# Helical minibinder contacts on the methyltransferase RlmB

A binder at this site has to cover exposed hydrophobic side chains while accommodating the acidic and basic residues around them, along with loops whose backbone groups are open to water. The target is the bacterial 23S rRNA (guanosine(2251)-2'-O)-methyltransferase RlmB, and the binder is a helical protein of 70 residues. All structures and binding effects here are computed, and only experiments could confirm them.

Target sequence: MHSEKEFIFGMHPVMEAIRGGRQIDRLLVRRGLRGGLYHELMQVVNEYAIPWQVVPQEKLDYITRKNHQGVIAWLSAIEFQNIENIVPRIFEEGGDPLLLMLDGVSDVRNFGAIVRSALCFGAHAVIIPEKNSARISPDAVKASAGALSTFPVCRVRSLTKCLTWLRESGLKTVAATEKAEKQVSDAGMTGPLVVILGSEERGISRELLELSDAQVSIPITGTIGSLNVSVSAGILLYEIVRQRKTRQ

Starting binder: DDDDERDRGQYRILEIILKRALRKSGNSAEADRILALVEDLRKDPKNRRKNYRELFKLVRELQREARRRR

Co-folded model of the target and the binder:
């Protein structure tokens, strides 16, 4: 597919793609759209929980000069999975869930590297929000060294509601933040577990920190205050696996 | 409906976690009491969320207790 194949546009083509079961990575909708067809589109978008945002006309015109009718969408390179199906299955199979929750990780290379590490260390899924997450493009699959083709990615409307559900489903909730006094090596990282990673700029939201059972840090000695998030994920996953093997 | 399926999934997880804690502890009387609480929670739709959260706190304490005995 060439550049036009990276997105679809127009109200009917977008609605037909969604109704046909195509996974949508993101959807842009022009400010001020109205009418019966717009209402039909938004009903479909809400029914299928498609992430969308309002943008000015100029942004859409910059993307394509073709008649987009105020609507542009990108297809997802993967099929998203449902965390509420995955977690019970892991328990039923006798395993302990190991999940990563990404709060504000929007860089495709960081996201791809995190998914790659998650697969390599035997994590079960990565959870991302509908907004402020990496685009699920062919570039993301490439950055993951292909891990995205098979590794479960779960997209959720609310990280806080998802984290609450996970905590109530028996998972320990651990926020990884450089501000934490407890080091990851001193924390119990065995058993059912979700680890929360945040953006380098804003870290983890206050709501998620408050919902976490524990906060942990990776100790560093240099003058730079934090590690790249994908590097942090790899170190955390390695330590988790190390602790789980020691407990056996 | 969706809420019922969500709750049913969490009940299943809770039962699995309970059975794991029972296997590690060997305390059948405590396990029977907890199973009775799970059943009571499922039968009380008026307070379903509250009862689930309180029961889940107990199960988490049992998980932590079993871990310390290792």
């Amino acid at each position: 597919m060439h550049s036009e194949k990276e997105f679809i546009f127009g109200m009917h083509p977008v609605m037909e793609a969604i109704r046909g079961g195509r996974q949508i990575d993101r959807l842009l909708v022009r400010r001020g759209l109205r009418g019966g067809l717009y209402h039909e589109l938004m009903q479909v978008v809400n029914e299928y929980a498609i992430p969308w945002q309002v943008v000015p006309q100029e942004k859409l015109d910059y993307i394509t000069r073709k008649n987009h009718q105020g609507v542009i969408a990108w297809l997802s390179a993967i099929e998203f999975q449902n965390i509420e199906n995955i977690v019970p299955r892991i328990f039923e199979e006798g395993g302990d869930p190991l999940l990563l929750m990404l709060d504000g990780v929007s860089d495709v290379r960081n996201f791809g590297a995190i998914v790659r590490s998650a697969l390599c260390f035997g994590a079960h899924a990565v959870i991302i929000p509908e907004k402020n997450s990496a685009r699920i493009s062919p570039d993301a699959v490439k950055a993951s060294a292909g891990a995205l083709s098979t590794f479960p990615v779960c997209r959720v409307r609310s990280l806080t509601k998802c984290l609450t559900w996970l905590r109530e489903s028996g998972l320990k909730t651990v926020a990884a933040t450089e501000k934490a006094e407890k080091q990851v090596s001193d924390a119990g990282m065995t058993g059912p577990l979700v680890v929360i990673l945040g953006s380098e700029e804003r870290g983890i939201s206050r709501e998620l920190l408050e919902l976490s059972d524990a906060q942990v840090s990776i100790p560093i000695t240099g003058t730079i205050g934090s590690l790249n998030v994908s590097v942090s994920a790899g170190i955390l996953l390695y330590e988790i696996v190390r602790q789980r093997k020691t407990r056996q | 409906d969706d809420d019922d399926e969500r709750d049913r999934g969490q009940y299943r997880i809770l039962e699995i976690i309970l059975k794991r804690a029972l296997r590690k502890s060997g305390n059948s009387a405590e396990a029977d009491r907890i199973l009775a609480l799970v059943e009571d929670l499922r039968k009380d739709p008026k307070n379903r969320r509250k009862n689930y959260r309180e029961l889940f706190k107990l199960v988490r304490e049992l998980q932590r207790e079993a871990r310390r005995r290792r």

Binder helix 1 initially lies across target P88, F91 and W165, while helix 3 runs past target R167 and E168. Each design is compared with the baseline, the best binder up to that point, beginning with the starting sequence.

## Helix 1 and the surrounding charges

With R6Q and R60H, predicted affinity decreases. In the baseline, binder R6 in helix 1 rests on target W165 and forms a salt bridge with E84. Binder R60 in helix 3 pairs with target D213, although it also lies near the like-charged R167. The mutant cannot be placed reliably on the target. Losing the salt bridges is a plausible cause, but the effects of the two mutations cannot be separated.

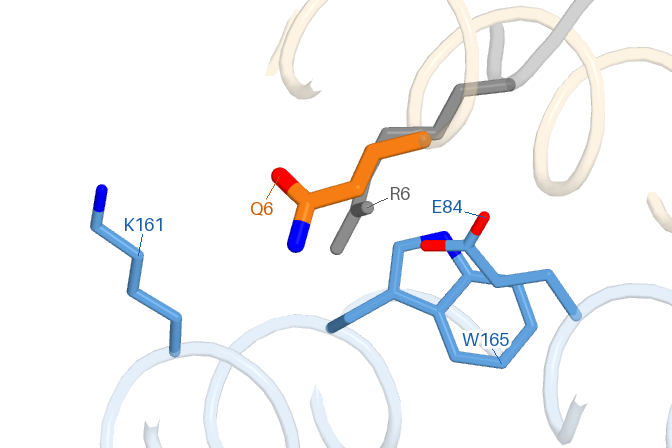
R6Q near target E84, K161 and W165, with the old side chain in gray, the new one in orange and target residues in blue. In every panel, a dashed line is a polar contact in that particular model; some don't hold up in repeat predictions, and the text doesn't count them.

R12H with I17G gives a much poorer predicted binder. Both positions are in helix 1, where R12 pairs with target E92 and I17 covers target F91 and G170. No dependable binding mode emerges for the mutant. Histidine is shorter than arginine and mostly uncharged, while glycine removes the hydrophobic side chain and tends to destabilize helices, so either could contribute.

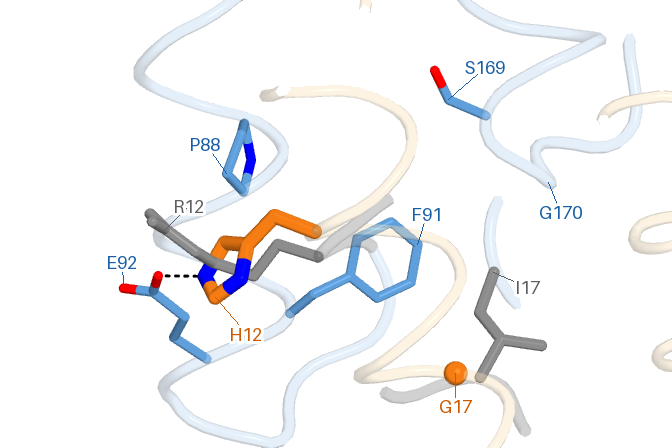
R12H and I17G beside target P88, F91, E92, S169 and G170.

Combining R20E and R67K is expected to reduce affinity. Binder R20 in helix 1 hydrogen bonds to the backbone of target F91 and G95 and forms a salt bridge with D96. Binder R67, late in helix 3, sits near the basic target residues K172 and R247. The mutant's placement is uncertain, but the charge reversal is the likelier culprit: glutamate cannot donate those hydrogen bonds and would face an aspartate, whereas lysine preserves the charge at 67.

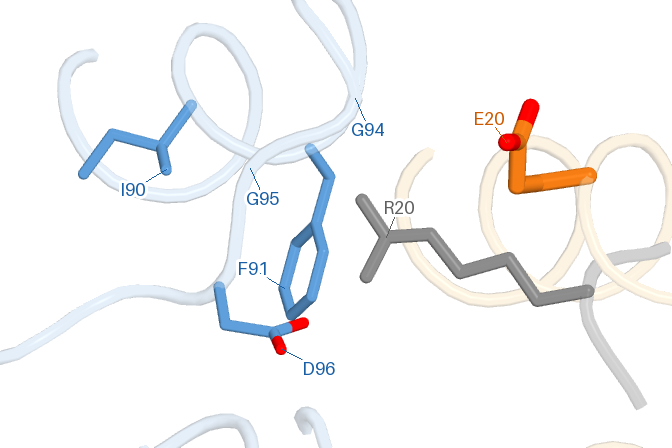
R20E with target F91, G94, G95 and D96.

For I13Y with R20N, predicted affinity decreases. Binder I13, in the middle of helix 1, normally nestles among target P88, F91 and S169. This mutant also lacks a well-defined position on the target. Tyrosine may be too bulky for that space, and the short, neutral asparagine cannot reproduce the salt bridge from R20 to target D96.

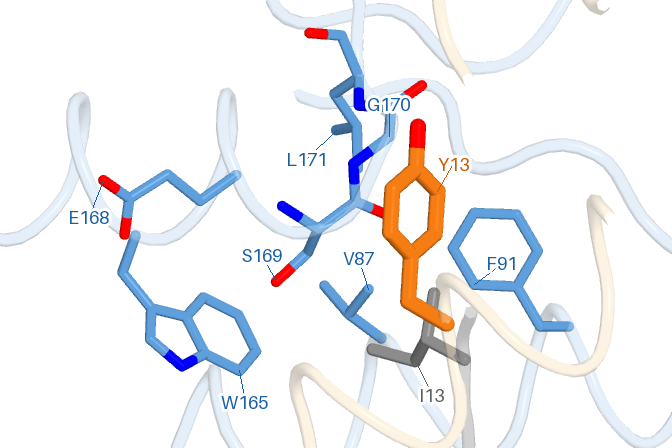
I13Y, laid onto the baseline's pose, among target V87, F91, W165 and S169.

## Around target W165, E168 and S169

Y52K is expected to enhance affinity, and it enters the baseline. The original tyrosine in helix 3 lies against target E168 and hydrogen bonds to its backbone, whereas the lysine makes no persistent contact. Added positive charge near the glutamate may help at a distance, but the contacts alone do not explain the gain.

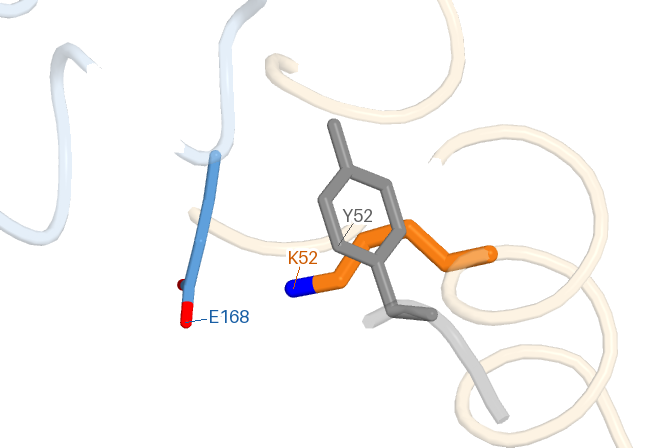
Y52K near target E168.

Q10T with F56M yields a poorer predicted binder. Binder Q10 in helix 1 hydrogen bonds to target S169 and the W165 backbone, and packs against W165 and E168. Threonine retains only the E168 contact. In helix 3, methionine still touches target E168 but loses the phenylalanine's contact with R167. Binder K52 gains a salt bridge to target E168, and binder R60 a hydrogen bond to the target's R167 backbone, but these apparently do not compensate.

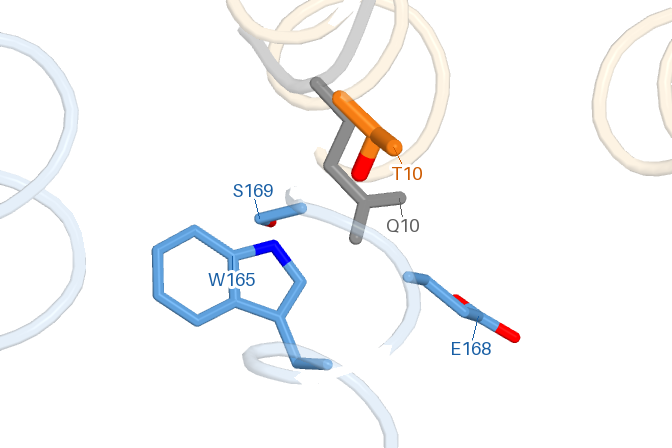
Q10T beside target W165, E168 and S169.

With Q10T alone, predicted affinity also decreases. Here threonine hydrogen bonds to target W165 and touches E168, and binder K52 again pairs with E168. However, the bond to target S169 and the packing on W165 are gone, as is the packing of binder R6 on target E84. Glutamine's greater length probably lets it span W165 and S169 in a way threonine cannot.

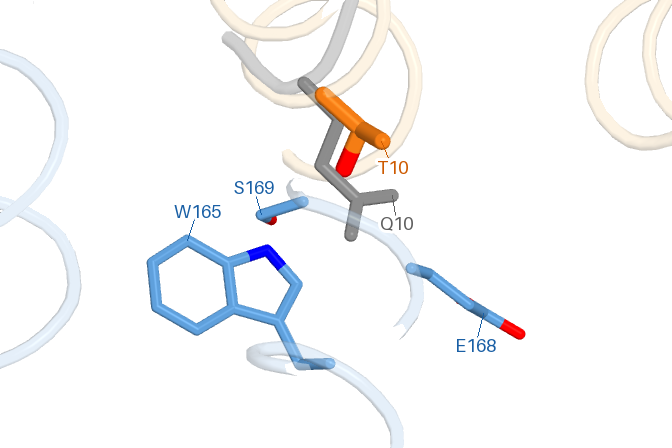
Q10T as a single mutation, with target W165, E168 and S169.

## The binder's C-terminal end

The pair Q63R and R70Y is expected to reduce affinity. Arginine at 63, in helix 3, keeps the glutamine's hydrogen bond to the backbone of target G170 and adds packing there. Tyrosine at the binder's tail removes a like-charge encounter with target R247 but finds no lasting partner. These changes look harmless locally. Elsewhere, binder I13 reaches target V87 while binder R60 loses its salt bridge to target D213, so the cause of the decline is unclear.

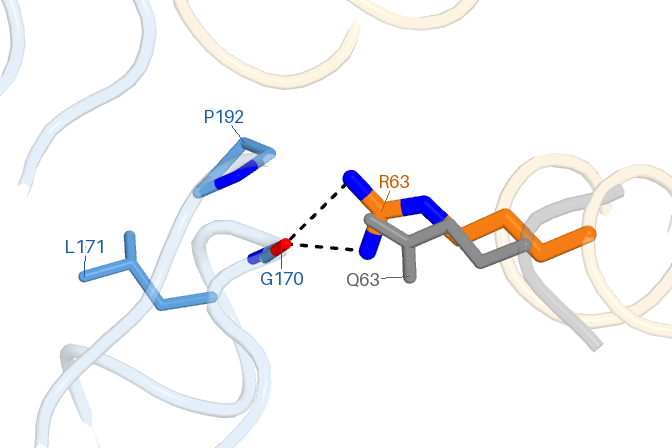
Q63R next to target G170, L171 and P192.

Q63H together with R67Y makes a poorer predicted binder. Histidine gives up the hydrogen bond to target G170 and only grazes G170 and P192. Tyrosine relieves the like-charge approach to target K172, but merely brushes D96, T190 and P192. Binder K52 pairs with target E168, yet the rings seem to offer too little in exchange for the lost backbone bond.

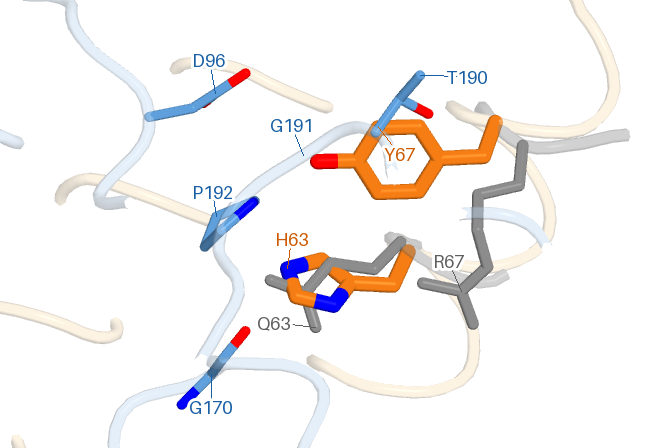
Q63H and R67Y near target D96, G170, T190 and P192, with the old binder laid onto the new pose.

## Along helix 1

L14I with R20Y leaves predicted affinity essentially unchanged, and the baseline is retained. Isoleucine loses the leucine's contact with target S169. Tyrosine replaces the arginine's backbone bonds and salt bridge with packing on target F91 and P192 and a hydrogen bond to D96. The binder shifts, bringing its I16, I17 and Q63 against target P88, S169 and G170, respectively, while its R6 leaves target E84 and W165. The gains and losses appear to cancel.

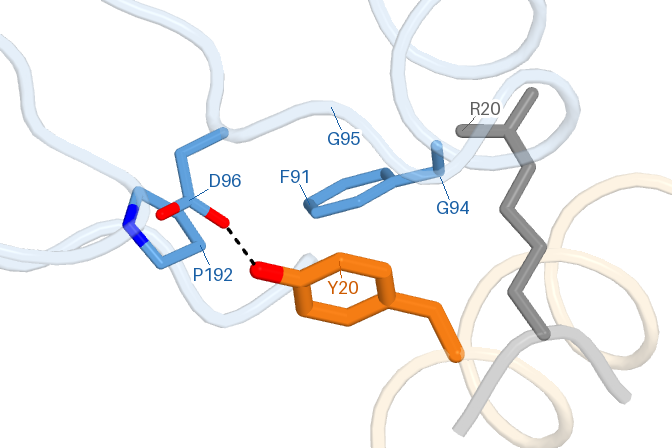
R20Y with target F91, G95, D96 and P192, with the old binder laid onto the new pose.

With G9A and L18A, predicted affinity increases substantially, and both mutations join the baseline. Neither original helix 1 residue has a stable target contact. A18 still has none, and A9 only skims target E84, P88 and W165. Binder R6 gains a backbone hydrogen bond with target W165, and binder I13 and Q63 now pack on target V87 and G170. Meanwhile, binder I17, F56 and R60 lose contacts with target G170, R167 and D213, respectively. Alanine favors helices far more than glycine does, so a steadier helix 1 is a reasonable explanation, although L18A may share the credit.

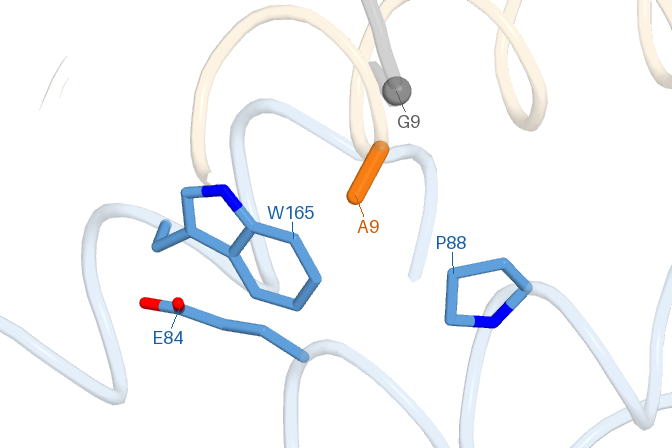
G9A facing target E84, P88 and W165.

R20Y combined with F56H is expected to reduce affinity sharply. This time the tyrosine fails to engage the target, so the arginine's links to target F91, G94, G95 and D96 go unreplaced. Histidine in helix 3 still meets target E168, though with a smaller, more polar ring, and binder A9 settles against target E84. The earlier tolerance of Y20 may have depended on the shifted pose.

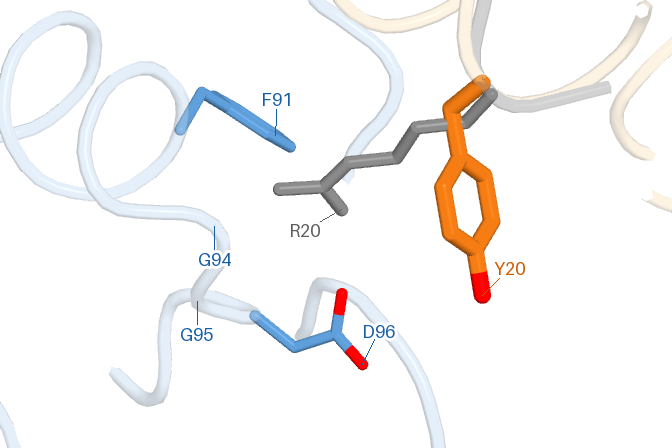
R20Y near target F91, G94, G95 and D96.

R6N with R20K is a far poorer predicted binder. Asparagine still touches target E84 and W165, but loses the salt bridge and the backbone hydrogen bond. Lysine keeps the salt bridge to target D96 while losing both the packing and the bonds to the F91 and G95 backbone. Binder R60 regains target D213, and binder Q63 stops packing on target G170. Charge alone evidently does not reproduce the contacts of arginine's broad guanidinium group, though the decline could stem from either position.

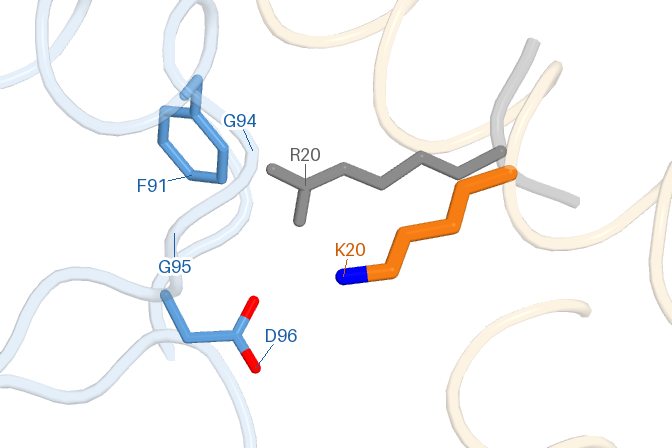
R20K beside target F91, G94, G95 and D96.

For the single mutation I17L, predicted affinity decreases markedly. Leucine packs on target F91 just as isoleucine does, but binder I13 loses target V87, binder F56 loses target E168, and binder R60 moves away from target R167. The two side chains differ only in branching, which suggests that the shape at 17 influences how both helices sit on the target.

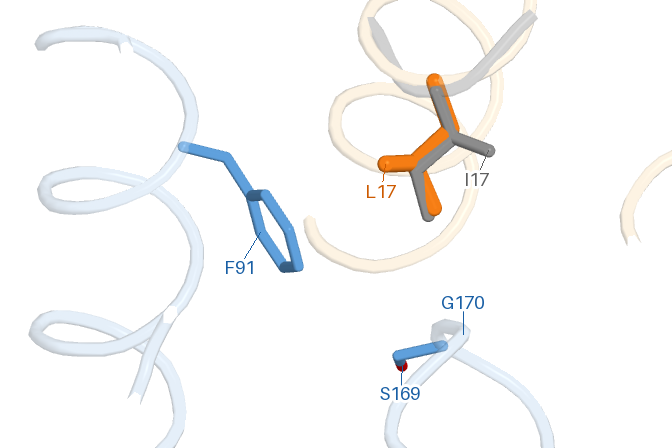
I17L with target F91, S169 and G170.

## Helix 3 and the charged rim

F56M on its own is expected to reduce affinity. Both side chains lie against target E168, and no other contact changes, so the contacts give no clear explanation. A rigid, flat ring may cover this surface better than flexible methionine.

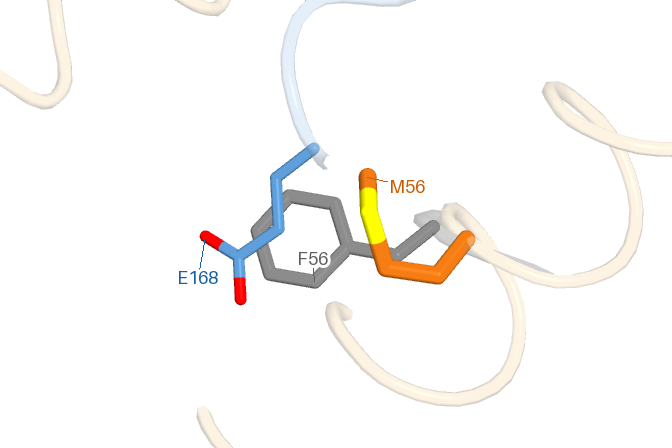
F56M against target E168.

With I34L and R60Q, predicted affinity increases, and both are carried forward. Position 34, in helix 2, stays clear of the target with either residue. Glutamine at 60 removes a positive charge near target R167 and only lightly contacts R167 and D213. Binder F56 recovers its packing on target R167, and binder R48 and K52 both form salt bridges with target E168. Reduced repulsion plausibly lets helix 3 settle, but an internal effect of I34L cannot be excluded.

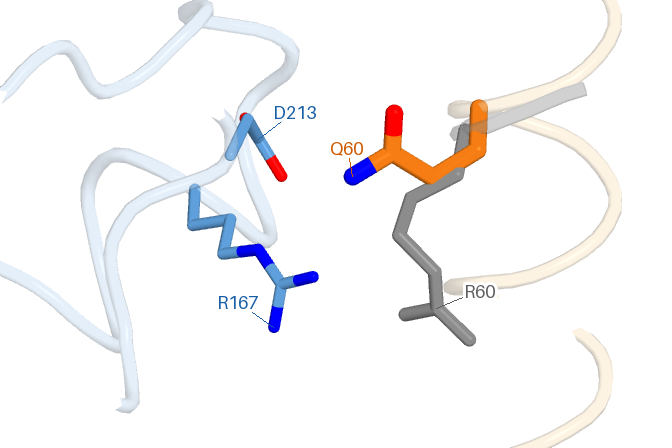
R60Q near target R167 and D213.

R20D with R48P produces a poorer predicted binder. Aspartate loses the arginine's bonds to the backbone of target F91 and G95, and its charge now matches that of target D96. Proline in helix 3 removes a salt bridge to target E168 and may also disturb the helix. Neither new residue maintains contact with the target.

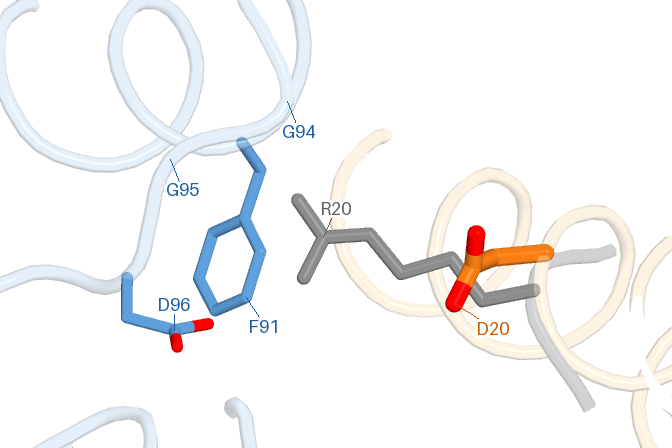
R20D by target F91, G94, G95 and D96.

## The resulting complex

The best design carries G9A, L18A, I34L, Y52K and R60Q. It is a much better predicted binder than the starting sequence, and its interface is modelled with confidence.

Final binder: DDDDERDRAQYRILEIIAKRALRKSGNSAEADRLLALVEDLRKDPKNRRKNKRELFKLVQELQREARRRR

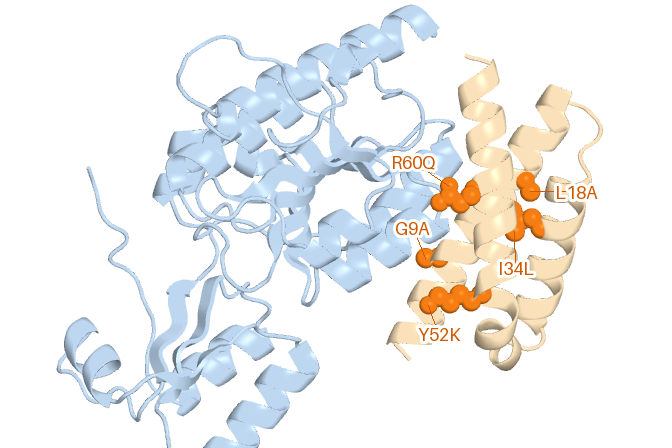
The whole final complex, with the target in pale blue, the binder in pale orange and side chains that differ from the start as orange spheres.

## What the target wants from a binder

The predictions favor a hydrophobic stripe on helix 1, with binder I13, I16 and I17 covering target F91, and I13 also reaching target V87, P88 and W165. Shape matters here, since even leucine at 17 is strongly disfavored. Around this stripe, the preferred binder residues are long and polar: R6 for target E84 and W165, Q10 for W165 and S169, R12 for E92, and R20 for D96 and the nearby backbone. Of these, only Q10 is tested alone, but no design replacing any of them improves predicted affinity. Alanines at 9 and 18 are favored as a pair.

On helix 3, the predictions favor positive charge at 48 and 52 near target E168, phenylalanine at 56, and glutamine at 63 for the target's G170 backbone. Neutral glutamine at 60, tested together with L34, appears to suit the spot beside target R167. Binder R67 rests on target K172 and bonds to the backbone of T190 and P192, so a nearby like charge is not always a reason to mutate. The predictions argue against shortening Q10 to threonine or exchanging F56 for methionine and, on the evidence of paired mutations, against acidic residues at 20, a bulky ring at 13 and glycine in the contact face of helix 1.